Editing a nanobody against the chemotaxis protein CheW

Target, CheW from Hyphomicrobiales: MSETAQYLTLGLDGETFGISIRNVREILDMKPISRLPHAPHFLLGMIDVRGSGYPIVDLRLKLDLPSVPATEATRIIILDVPVGNRLVGVGFVADCVFEVTDIDESTVEPVPEVGGRWTSDYISGIGRKGDRFVVLFDLAKLMAHTRLPVATDHGGHAPAAA

Starting binder, a nanobody (VHH): QVQLVESGGGMVQPGGSLRLSCAASGFTFSDSIMSWVRRAPGKGPEWVSTILPYSSFTSYADSVKGRFTISRDNAKNTLYLQMNSLKPEDTALYYCARDPPETNYLGDGHWGQGTQVTVSS

Predicted structure:
Amino acid sequence: MSETAQYLTLGLDGETFGISIRNVREILDMKPISRLPHAPHFLLGMIDVRGSGYPIVDLRLKLDLPSVPATEATRIIILDVPVGNRLVGVGFVADCVFEVTDIDESTVEPVPEVGGRWTSDYISGIGRKGDRFVVLFDLAKLMAHTRLPVATDHGGHAPAAA
Amino acid sequence: QVQLVESGGGMVQPGGSLRLSCAASGFTFSDSIMSWVRRAPGKGPEWVSTILPYSSFTSYADSVKGRFTISRDNAKNTLYLQMNSLKPEDTALYYCARDPPETNYLGDGHWGQGTQVTVSS
């Protein structure tokens, strides 16, 4: 009972995923994205949110899923992601966002070692809410070895000026 | 340091309405995820609703969907819960909670004292 934690649930390719609510900053409708030359294919570009720039990752492309056009349900999720020894603001594009829900972490099952569609490379486990399964992201693993276009600041180092 | 003060509770007949308020101080309210949690007599805490910064997303427990509306006023550092179509099972002590940055769990020491809502004829 006291082991429940809150997750934001989102849709990708007909599956339900969860992100710990503590990493979530806000949820936006799709916005025009300023493209970055020479970025990895899953890195769509940058957006500005009240003066802060965020790199935008297409979760479908990051997970090697087919690309789809945005719809009225498509959302950008702004969150803090561990990259190295810092938290970095990143936007994830998801097919839709469902709700905040409680997951009993004592009932979270490990990702199957073989034959599964989803791997421990980016999944911390499989949670349950009622009779539904929620695939829980491991954000650090998901973004492991990802180079973001803006240099990570280590305590007071200013980014290159414009 | 963190202070959360709930108000607006009271006694109301079934079908009635109340608006709860939570005055917040000691942290950057506009950047915080805020929740309402309730505790019915003899029961543990039950999550009611959550609102993300800048009112960018709201979510509700199934038991209150369509009847309750969470909102925030960042200029006043105040969280609100509009409760309509109240039922006897909504009787509880209502708390506002800040989702602390170090944990994912409700009740991590950042609650107010609560405001009592009693729904009875």
């Amino acid at each position: 009972m006291s082991e429940t934690a809150q997750y934001l649930t989102l849709g990708l390719d007909g599956e339900t995923f969860g992100i710990s609510i503590r990493n979530v900053r806000e949820i936006l409708d799709m916005k025009p994205i300023s493209r970055l030359p020479h970025a990895p294919h899953f890195l769509l570009g940058m957006i500005d949110v009240r003066g802060s720039g965020y790199p935008i990752v297409d979760l479908r492309l990051k997970l090697d899923l087919p690309s789809v056009p945005a719809t009225e349900a498509t959302r950008i999720i702004i969150l803090d992601v561990p990259v190295g020894n810092r938290l970095v603001g990143v936007g994830f594009v998801a097919d839709c966002v469902f709700e905040v829900t409680d997951i009993d972490e004592s009932t979270v099952e490990p990702v199957p070692e073989v034959g599964g569609r989803w791997t421990s490379d980016y999944i911390s486990g499989i949670g349950r809410k009622g009779d539904r399964f929620v695939v829980l992201f491991d954000l650090a693993k998901l973004m492991a070895h990802t180079r973001l276009p803006v240099a990570t600041d280590h305590g007071g180092h200013a980014p290159a000026a414009a | 340091q963190v202070q959360l003060v709930e108000s607006g509770g009271g006694m109301v007949q079934p079908g009635g309405s109340l608006r709860l308020s939570c005055a917040a101080s000691g942290f950057t309210f506009s950047d915080s995820i805020m929740s309402w949690v309730r505790r019915a007599p003899g029961k543990g805490p039950e999550w009611v609703s959550t609102i993300l910064p800048y009112s960018s997303f709201t979510s509700y427990a199934d038991s209150v969907k369509g009847r309750f509306t969470i909102s925030r006023d960042n200029a006043k550092n105040t969280l609100y819960l509009q409760m309509n179509s109240l039922k006897p099972e909504d009787t509880a002590l209502y708390y506002c909670a800040r989702d602390p940055p170090e944990t994912n769990y409700l009740g991590d020491g950042h609650w107010g004292q609560g405001t009592q809502v009693t729904v009875s004829s």

The site on CheW is mostly strands, around residues 4–8, 20–27 and 97–100. Its hydrophobic Leu8, Ile21, Val24, Ile27, Val97 and Val100 lie among polar and charged neighbours. The nanobody meets it with its binding loops, CDR1, CDR2 and CDR3, and part of its framework.

Every structure and binding effect here is computed, not measured. Numbering runs sequentially along each chain, without an antibody scheme. From here on, target residues are marked CheW and all others are the binder's. Each design is made from and compared with the working design, the best so far.

1. What follows from editing Pro53 to Asp and Tyr54 to Arg? In CDR2, Pro53 rests against CheW Arg25 and Tyr54 against CheW Arg50.

Result: The design is far less likely to bind, by the model, and is dropped. It has no reliable pose. Losing proline may loosen the loop, and CheW Arg50 may repel the new arginine.

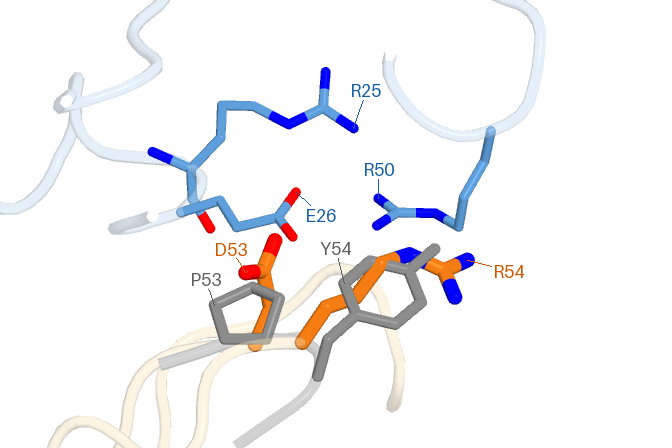
Pro53 to Asp and Tyr54 to Arg, with old side chains gray, new ones orange and CheW Arg25, Glu26 and Arg50 blue. These views use one predicted model apiece and draw its polar contacts as dashes; the text goes by what most predictions agree on, which may be fewer bonds.

2. What if CDR3 takes Asp99 to Asn, Tyr105 to Ile and Leu106 to Ile? Asp99 grazes CheW Ile21, Tyr105 grazes CheW residues 2–4, and Leu106 has no lasting contact.

Result: Predicted stability is about the same, so the starting design stays. Asn99 hydrogen-bonds to CheW Gln6 and Ile106 leans on it, while Ile105 has no steady partner. Lost CDR2 contacts with CheW Val24 and Arg25 may offset the gains.

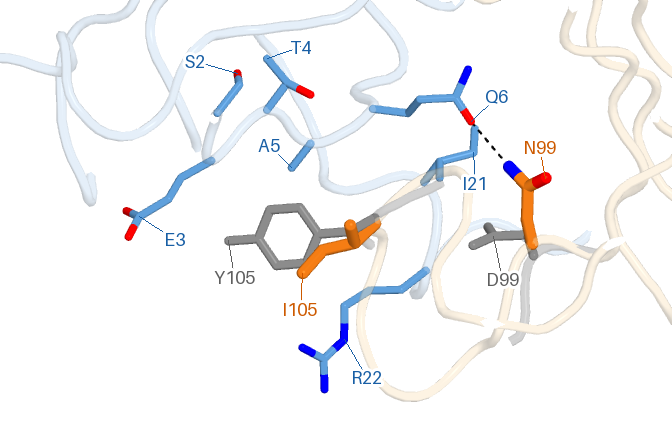
Asp99 to Asn and Tyr105 to Ile, with CheW residues 2–6 and Ile21.

3. How does CDR2 respond to Tyr54 to Phe and Phe57 to Leu? Tyr54 meets CheW Arg50, and Phe57 covers CheW Leu8, Ile27, Val97, Glu99 and Val100.

Result: The pair is predicted to destabilize the complex greatly and is discarded. No dependable pose emerges. Leucine probably covers that largely hydrophobic patch less well than a ring, though the missing Tyr54 hydroxyl could also matter.

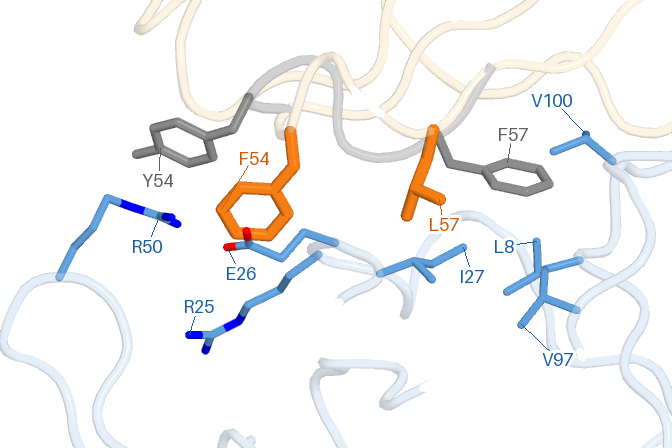
Tyr54 to Phe and Phe57 to Leu, laid onto the earlier pose, with CheW Leu8, Ile27 and Arg50.

4. What do Tyr105 to Arg and Gly109 to Leu do in CDR3? Tyr105 brushes CheW residues 2–4, and Gly109 has no steady partner.

Result: They are predicted to stabilize the complex greatly, and both enter the working design. Arg105 only grazes CheW Thr4, Ala5 and Glu105, and Leu109 grazes CheW Gln6. However, backbone hydrogen bonds now join Asn104 to CheW Gln6 and Leu106 to CheW Thr4, and Thr50 reaches CheW Val100. The gain seems indirect, with CDR3 pairing along a target strand.

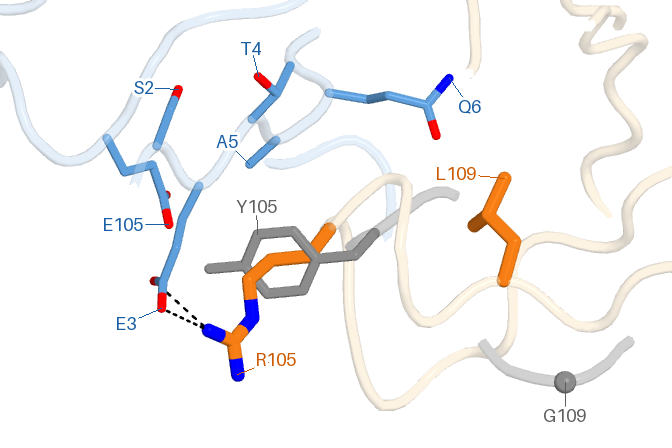
Tyr105 to Arg and Gly109 to Leu, with CheW residues 2–6 and Glu105.

5. What comes of Pro101 to Lys and Gly107 to Ser in CDR3? Pro101 skims CheW Arg22, and Gly107 holds no contact.

Result: By the model, binding is about as likely as before, and the edits are not kept. Lys101 only skims CheW Arg22 and Asp80, and Ser107 finds no partner, so the pair appears to add little.

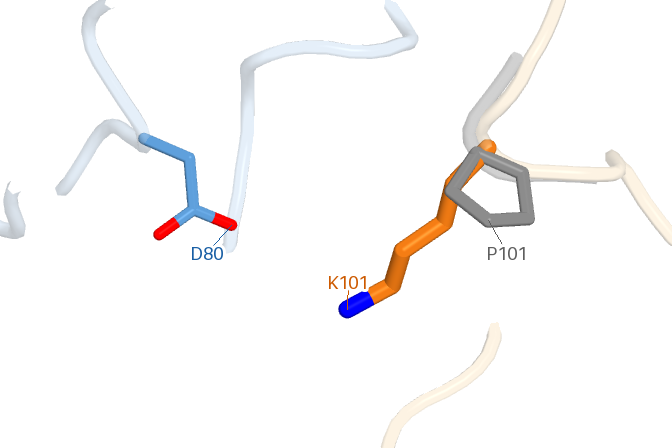
Pro101 to Lys, with CheW Asp80.

6. What happens with Tyr54 to Asn in CDR2 and Leu106 to Ile in CDR3? Tyr54 lies against CheW Arg50, and Leu106 pairs backbones with CheW Thr4.

Result: The model makes this design less likely to bind, so it is set aside. Ile106 keeps the backbone bond and adds contact with CheW Gln6. Asn54 hydrogen-bonds to CheW Glu26, but Thr50, Pro53 and Ser56 lose packing. A small amide may not support CDR2 as the ring does.

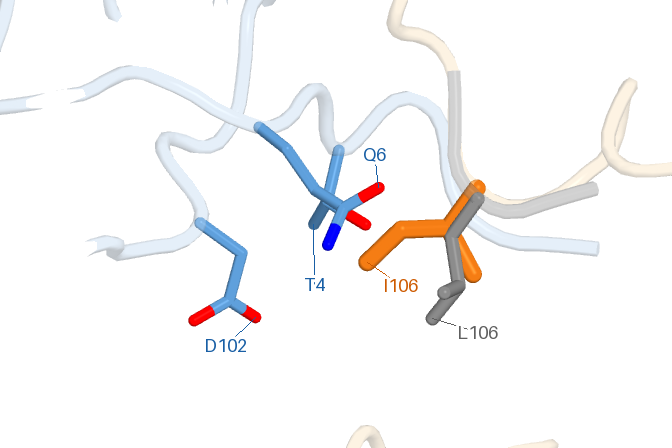
Leu106 to Ile, with CheW Thr4, Gln6 and Asp102.

7. How do Pro101 to Ile and Leu109 to Phe fare in CDR3? The old residues lightly touch CheW Arg22 and Gln6, respectively.

Result: They are predicted to destabilize the complex and are dropped. Both light touches persist, while Leu52 loses its packing against CheW Val24. Contacts at the edited positions do not explain the decline.

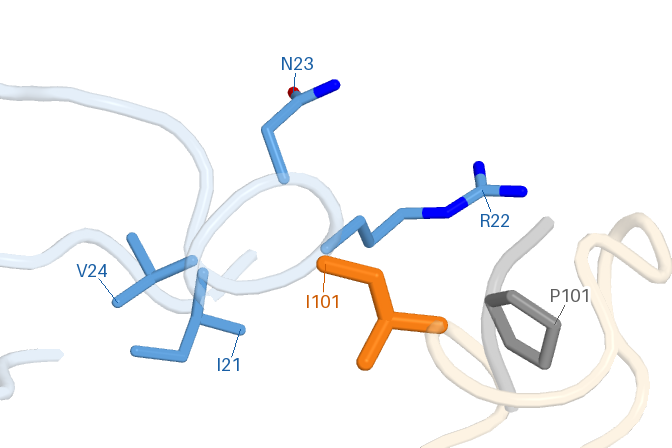
Pro101 to Ile, with CheW residues 21–24.

8. What follows from Pro53 to Ser, Phe57 to Val and Arg105 to Lys? Pro53 meets CheW Arg25, Phe57 covers the hydrophobic patch, and Arg105 grazes CheW Thr4, Ala5 and Glu105.

Result: Binding is far less likely, by the model, and the working design stands. The binder cannot be placed with confidence. As in design 3, shrinking Phe57 is a plausible cause, but the other edits may contribute.

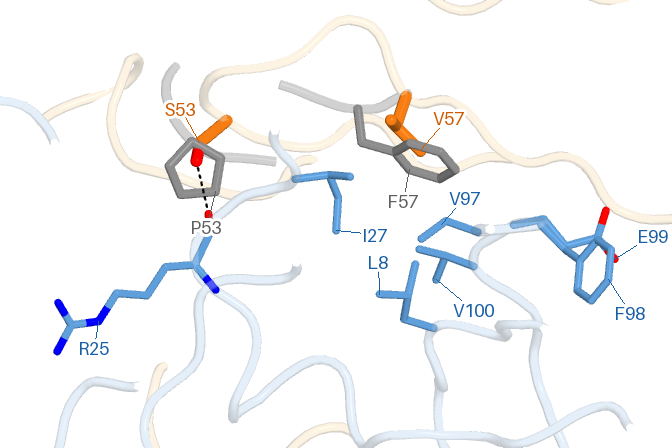
Pro53 to Ser and Phe57 to Val, with CheW Leu8, Arg25, Ile27 and Val97.

9. What if CDR3 takes Arg105 to His and Leu106 to Lys? Arg105 brushes CheW Thr4, Ala5 and Glu105, and Leu106 shares a backbone bond with CheW Thr4.

Result: A large destabilization is predicted, and neither edit is kept. The binder shifts, neither new residue holds a contact, and Asn104 loses its backbone pairing with CheW Gln6. These side chains apparently help position the loop's backbone.

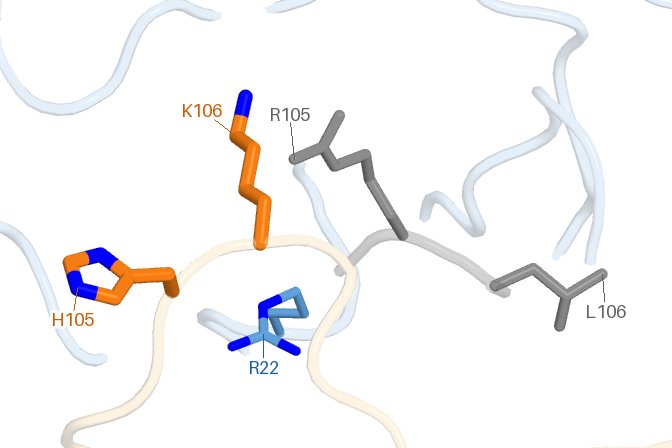
Arg105 to His and Leu106 to Lys, with CheW Arg22 and the earlier binder laid onto this design's pose.

10. What do Asp99 to Glu and Glu102 to Arg do in CDR3? Asp99 skims CheW Gln6 and Ile21, and the Glu102 backbone hydrogen-bonds to CheW Arg22.

Result: The pair is predicted to destabilize the complex and is discarded. Glu99 settles against CheW Arg22, but Arg102 lacks the hydrogen bond, perhaps because the two arginines repel.

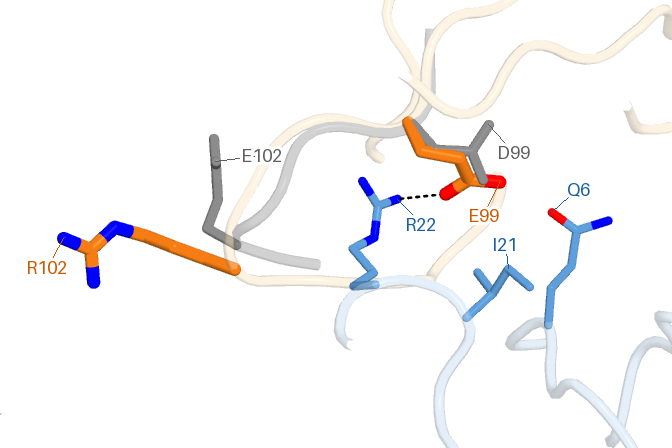
Asp99 to Glu and Glu102 to Arg, with CheW Gln6, Ile21 and Arg22.

11. How does CDR3 respond to Pro101 to Lys, Thr103 to Ser and Gly107 to Ser? Pro101 and Thr103 graze CheW Arg22, and Gly107 has no steady partner.

Result: This design is more likely to bind, by the model, and becomes the working design. Lys101 brushes CheW Arg22, Val24 and Asp80, Ser103 brushes CheW Arg22, and Leu106 now rests on CheW Gln6. Only Ser103 separates it from design 5, so that edit appears to tip the balance in this combination, though its own contacts do not show why.

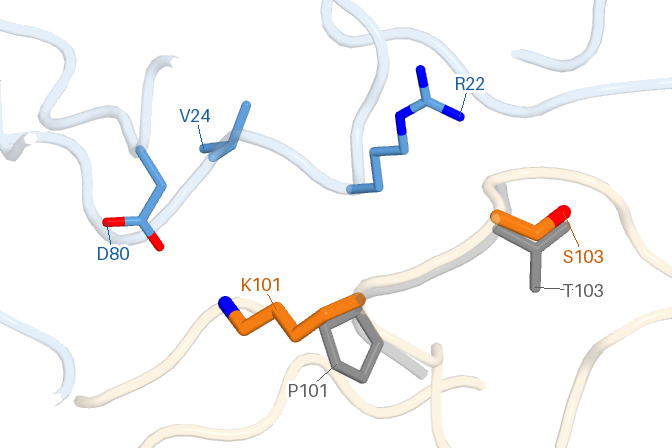
Pro101 to Lys and Thr103 to Ser, with CheW Arg22, Val24 and Asp80.

12. What comes of Arg105 to Gln and Leu109 to Arg? In CDR3, Arg105 now forms a salt bridge with CheW Glu3, and Leu109 skims CheW Gln6.

Result: The complex is predicted to be less stable, and the working design stays. Neither new residue holds a contact, and Glu102 loses its bond to CheW Arg22. Neutral glutamine cannot form the salt bridge, which may be part of the cost.

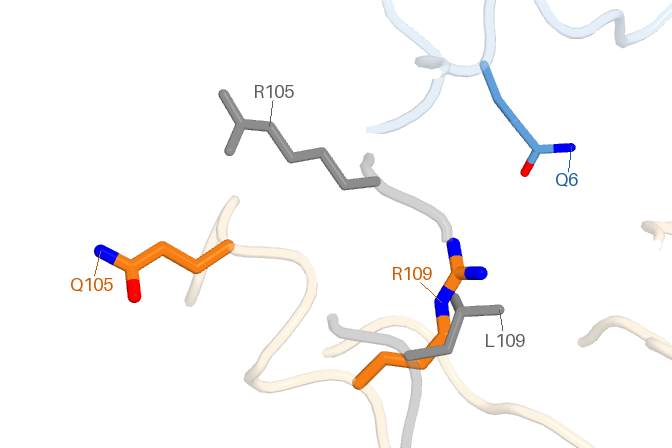
Arg105 to Gln and Leu109 to Arg, with CheW Gln6 and the earlier binder laid onto this design's pose.

13. What happens with Pro53 to Glu and Asn104 to Met? Pro53 meets CheW Arg25. In CDR3, Asn104 rests on CheW Ala5 and hydrogen-bonds to CheW Ser20 and the CheW Gln6 backbone.

Result: The edits are predicted to destabilize the complex sharply and are dropped. Glu53 only grazes CheW Arg25 and Glu26. Met104 lies against CheW Gln6 and Ile21 without hydrogen bonds, and Glu102 and Leu106 lose theirs too. Hydrophobic contact probably cannot replace the network around the amide.

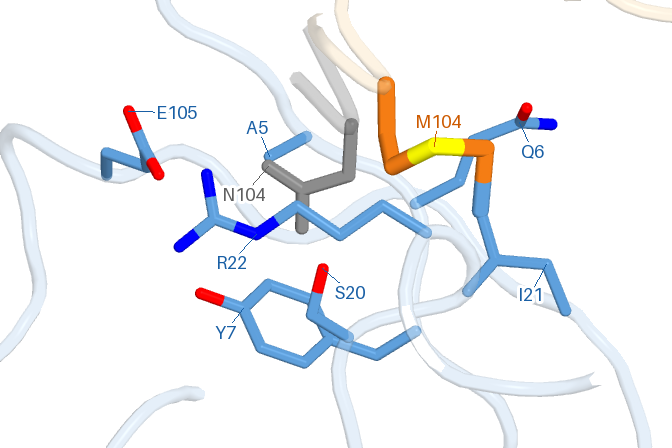
Asn104 to Met, with CheW Ala5, Gln6, Ser20 and Ile21.

14. How do Phe57 to Ile, Ser59 to Asn and Arg105 to Phe fare? Phe57 covers the hydrophobic patch, Ser59 in CDR2 hydrogen-bonds to the CheW Val100 backbone, and Arg105 pairs with CheW Glu3.

Result: By the model, the design is far less likely to bind, and it is set aside. No trustworthy pose remains. The ring, hydroxyl and charge go together, so their effects cannot be separated.

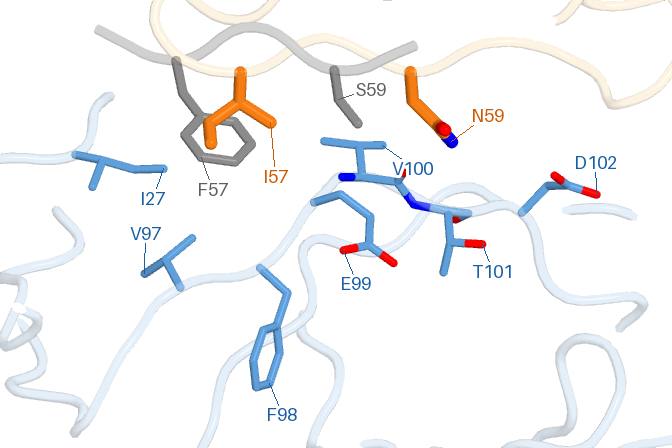
Phe57 to Ile and Ser59 to Asn, with CheW Ile27 and residues 97–102.

15. What follows from Thr50 to Val, Lys101 to His and Ser103 to Trp? In CDR2, Thr50 hydrogen-bonds to CheW Gln6 and leans on CheW Val100. The other two lightly touch CheW Arg22.

Result: A much less stable complex is predicted, so none is kept. Val50 retains only the packing, His101 bonds to the CheW Arg22 backbone, and Trp103 has no steady partner. Leu106 loses its hold on CheW Thr4 and Gln6, possibly because bulky tryptophan distorts CDR3.

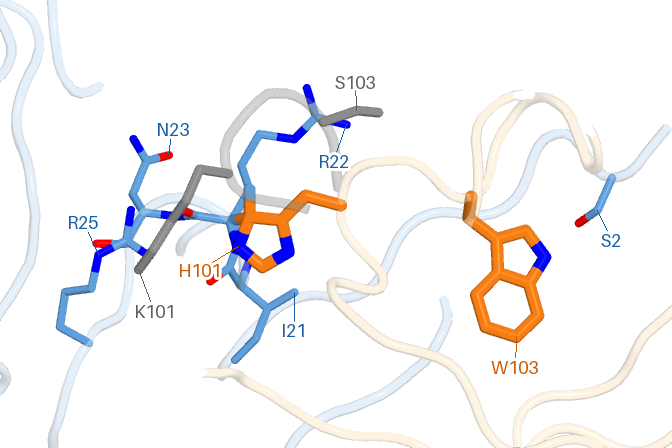
Lys101 to His and Ser103 to Trp, with CheW residues 21–23 and the earlier binder laid onto this design's pose.

16. What do Thr50 to Leu and Asp99 to Val do? Thr50 contacts CheW Gln6 and Val100, and Asp99 skims CheW Gln6 and Ile21.

Result: They are predicted to stabilize the complex, and both join the working design. Leu50 gives up the hydrogen bond but spans CheW Ile21 and Val100, while Val99 grazes CheW Ile21 and Arg22. Framework Trp47 gains contact with CheW Gln6, though some CDR2 packing is lost. Nonpolar side chains likely suit the surface around CheW Ile21, but neither edit is tested alone.

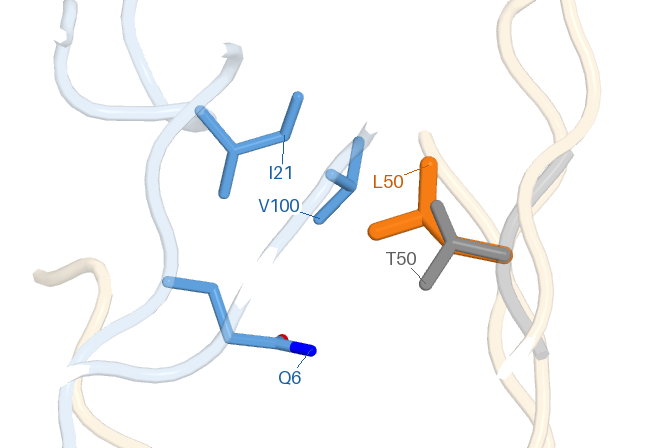
Thr50 to Leu, with CheW Gln6, Ile21 and Val100.

17. What if CDR2 takes Leu52 to Met and Ser59 to Ile? Leu52 sits against CheW Val24, Glu26 and Ile27, and Ser59 bonds to the CheW Val100 backbone.

Result: Binding becomes far less likely, by the model, and the edits are dropped. Met52 keeps the same partners, whereas Ile59 loses the bond and meets CheW Glu99 instead. Ile33 in CDR1 also loses its packing against CheW Ile21. Replacing the small hydroxyl side chain seems the likelier cause.

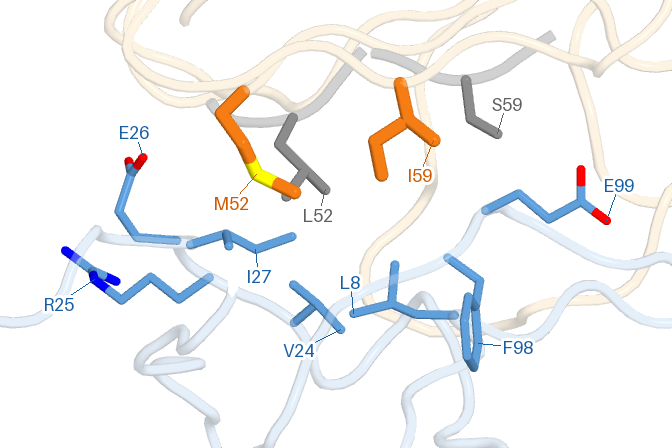
Leu52 to Met and Ser59 to Ile, with CheW residues 24–27 and Glu99.

18. What comes of Tyr54 to Phe, Ser59 to Leu and Asn104 to Asp? Tyr54 meets CheW Glu26 and Arg50, Ser59 bonds to CheW Val100, and Asn104 bonds to CheW Gln6 and Ser20.

Result: The edits are predicted to destabilize the complex greatly and are discarded. There is no reliable pose to inspect, but each removes a side-chain hydrogen-bond donor, which may explain the loss.

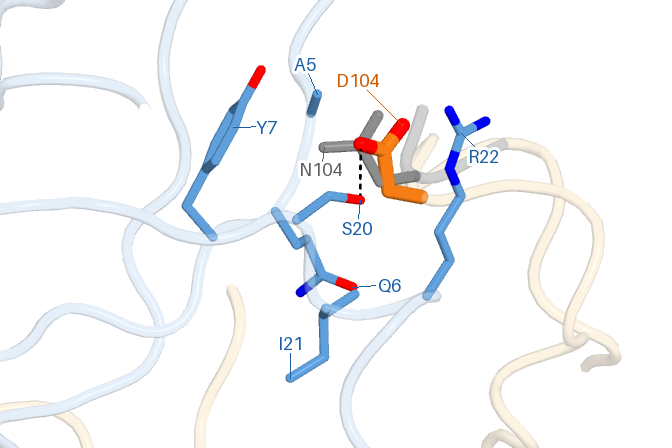
Asn104 to Asp, with CheW Ala5, Gln6 and Ser20.

The best overall is design 16, which is far more likely to bind than the start, by the model. It carries Leu50, Val99, Lys101, Ser103, Arg105, Ser107 and Leu109.

Final sequence: QVQLVESGGGMVQPGGSLRLSCAASGFTFSDSIMSWVRRAPGKGPEWVSLILPYSSFTSYADSVKGRFTISRDNAKNTLYLQMNSLKPEDTALYYCARVPKESNRLSDLHWGQGTQVTVSS

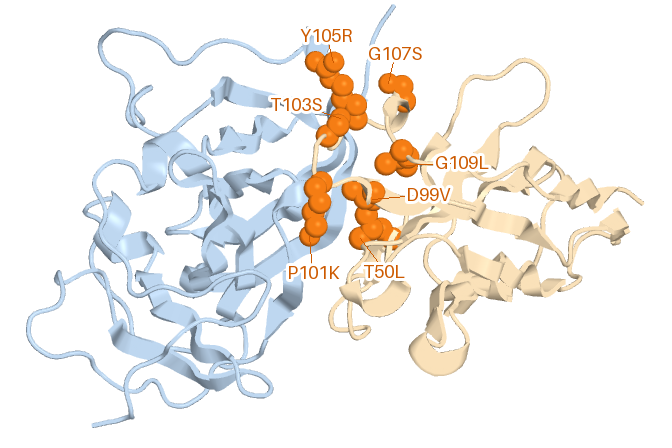
The final complex, with CheW pale blue, the binder pale orange and side chains that differ from the start as orange spheres.

Against CheW, the predictions favor a CDR2 that combines hydrophobic cover with small hydrogen-bonding residues. Aromatic Phe57 lies over CheW Leu8, Ile27 and Val97, Leu50 spans CheW Ile21 and Val100, Leu52 meets CheW Val24 and Ile27, and Tyr54 meets CheW Glu26 and Arg50. Ser56 and Ser59 bond to the target's backbone.

In CDR3, they favor backbone pairing with CheW Thr4 and Gln6, an amide at position 104, a small residue at 103, and arginine at 105 near the acidic CheW Glu3 and Glu105. They disfavor aliphatic replacements for Phe57, larger residues at 59, replacing Pro53, Tyr54 or Asn104, and positive charge at 102 beside CheW Arg22. Because the edits come in groups, these preferences for single positions remain inferences.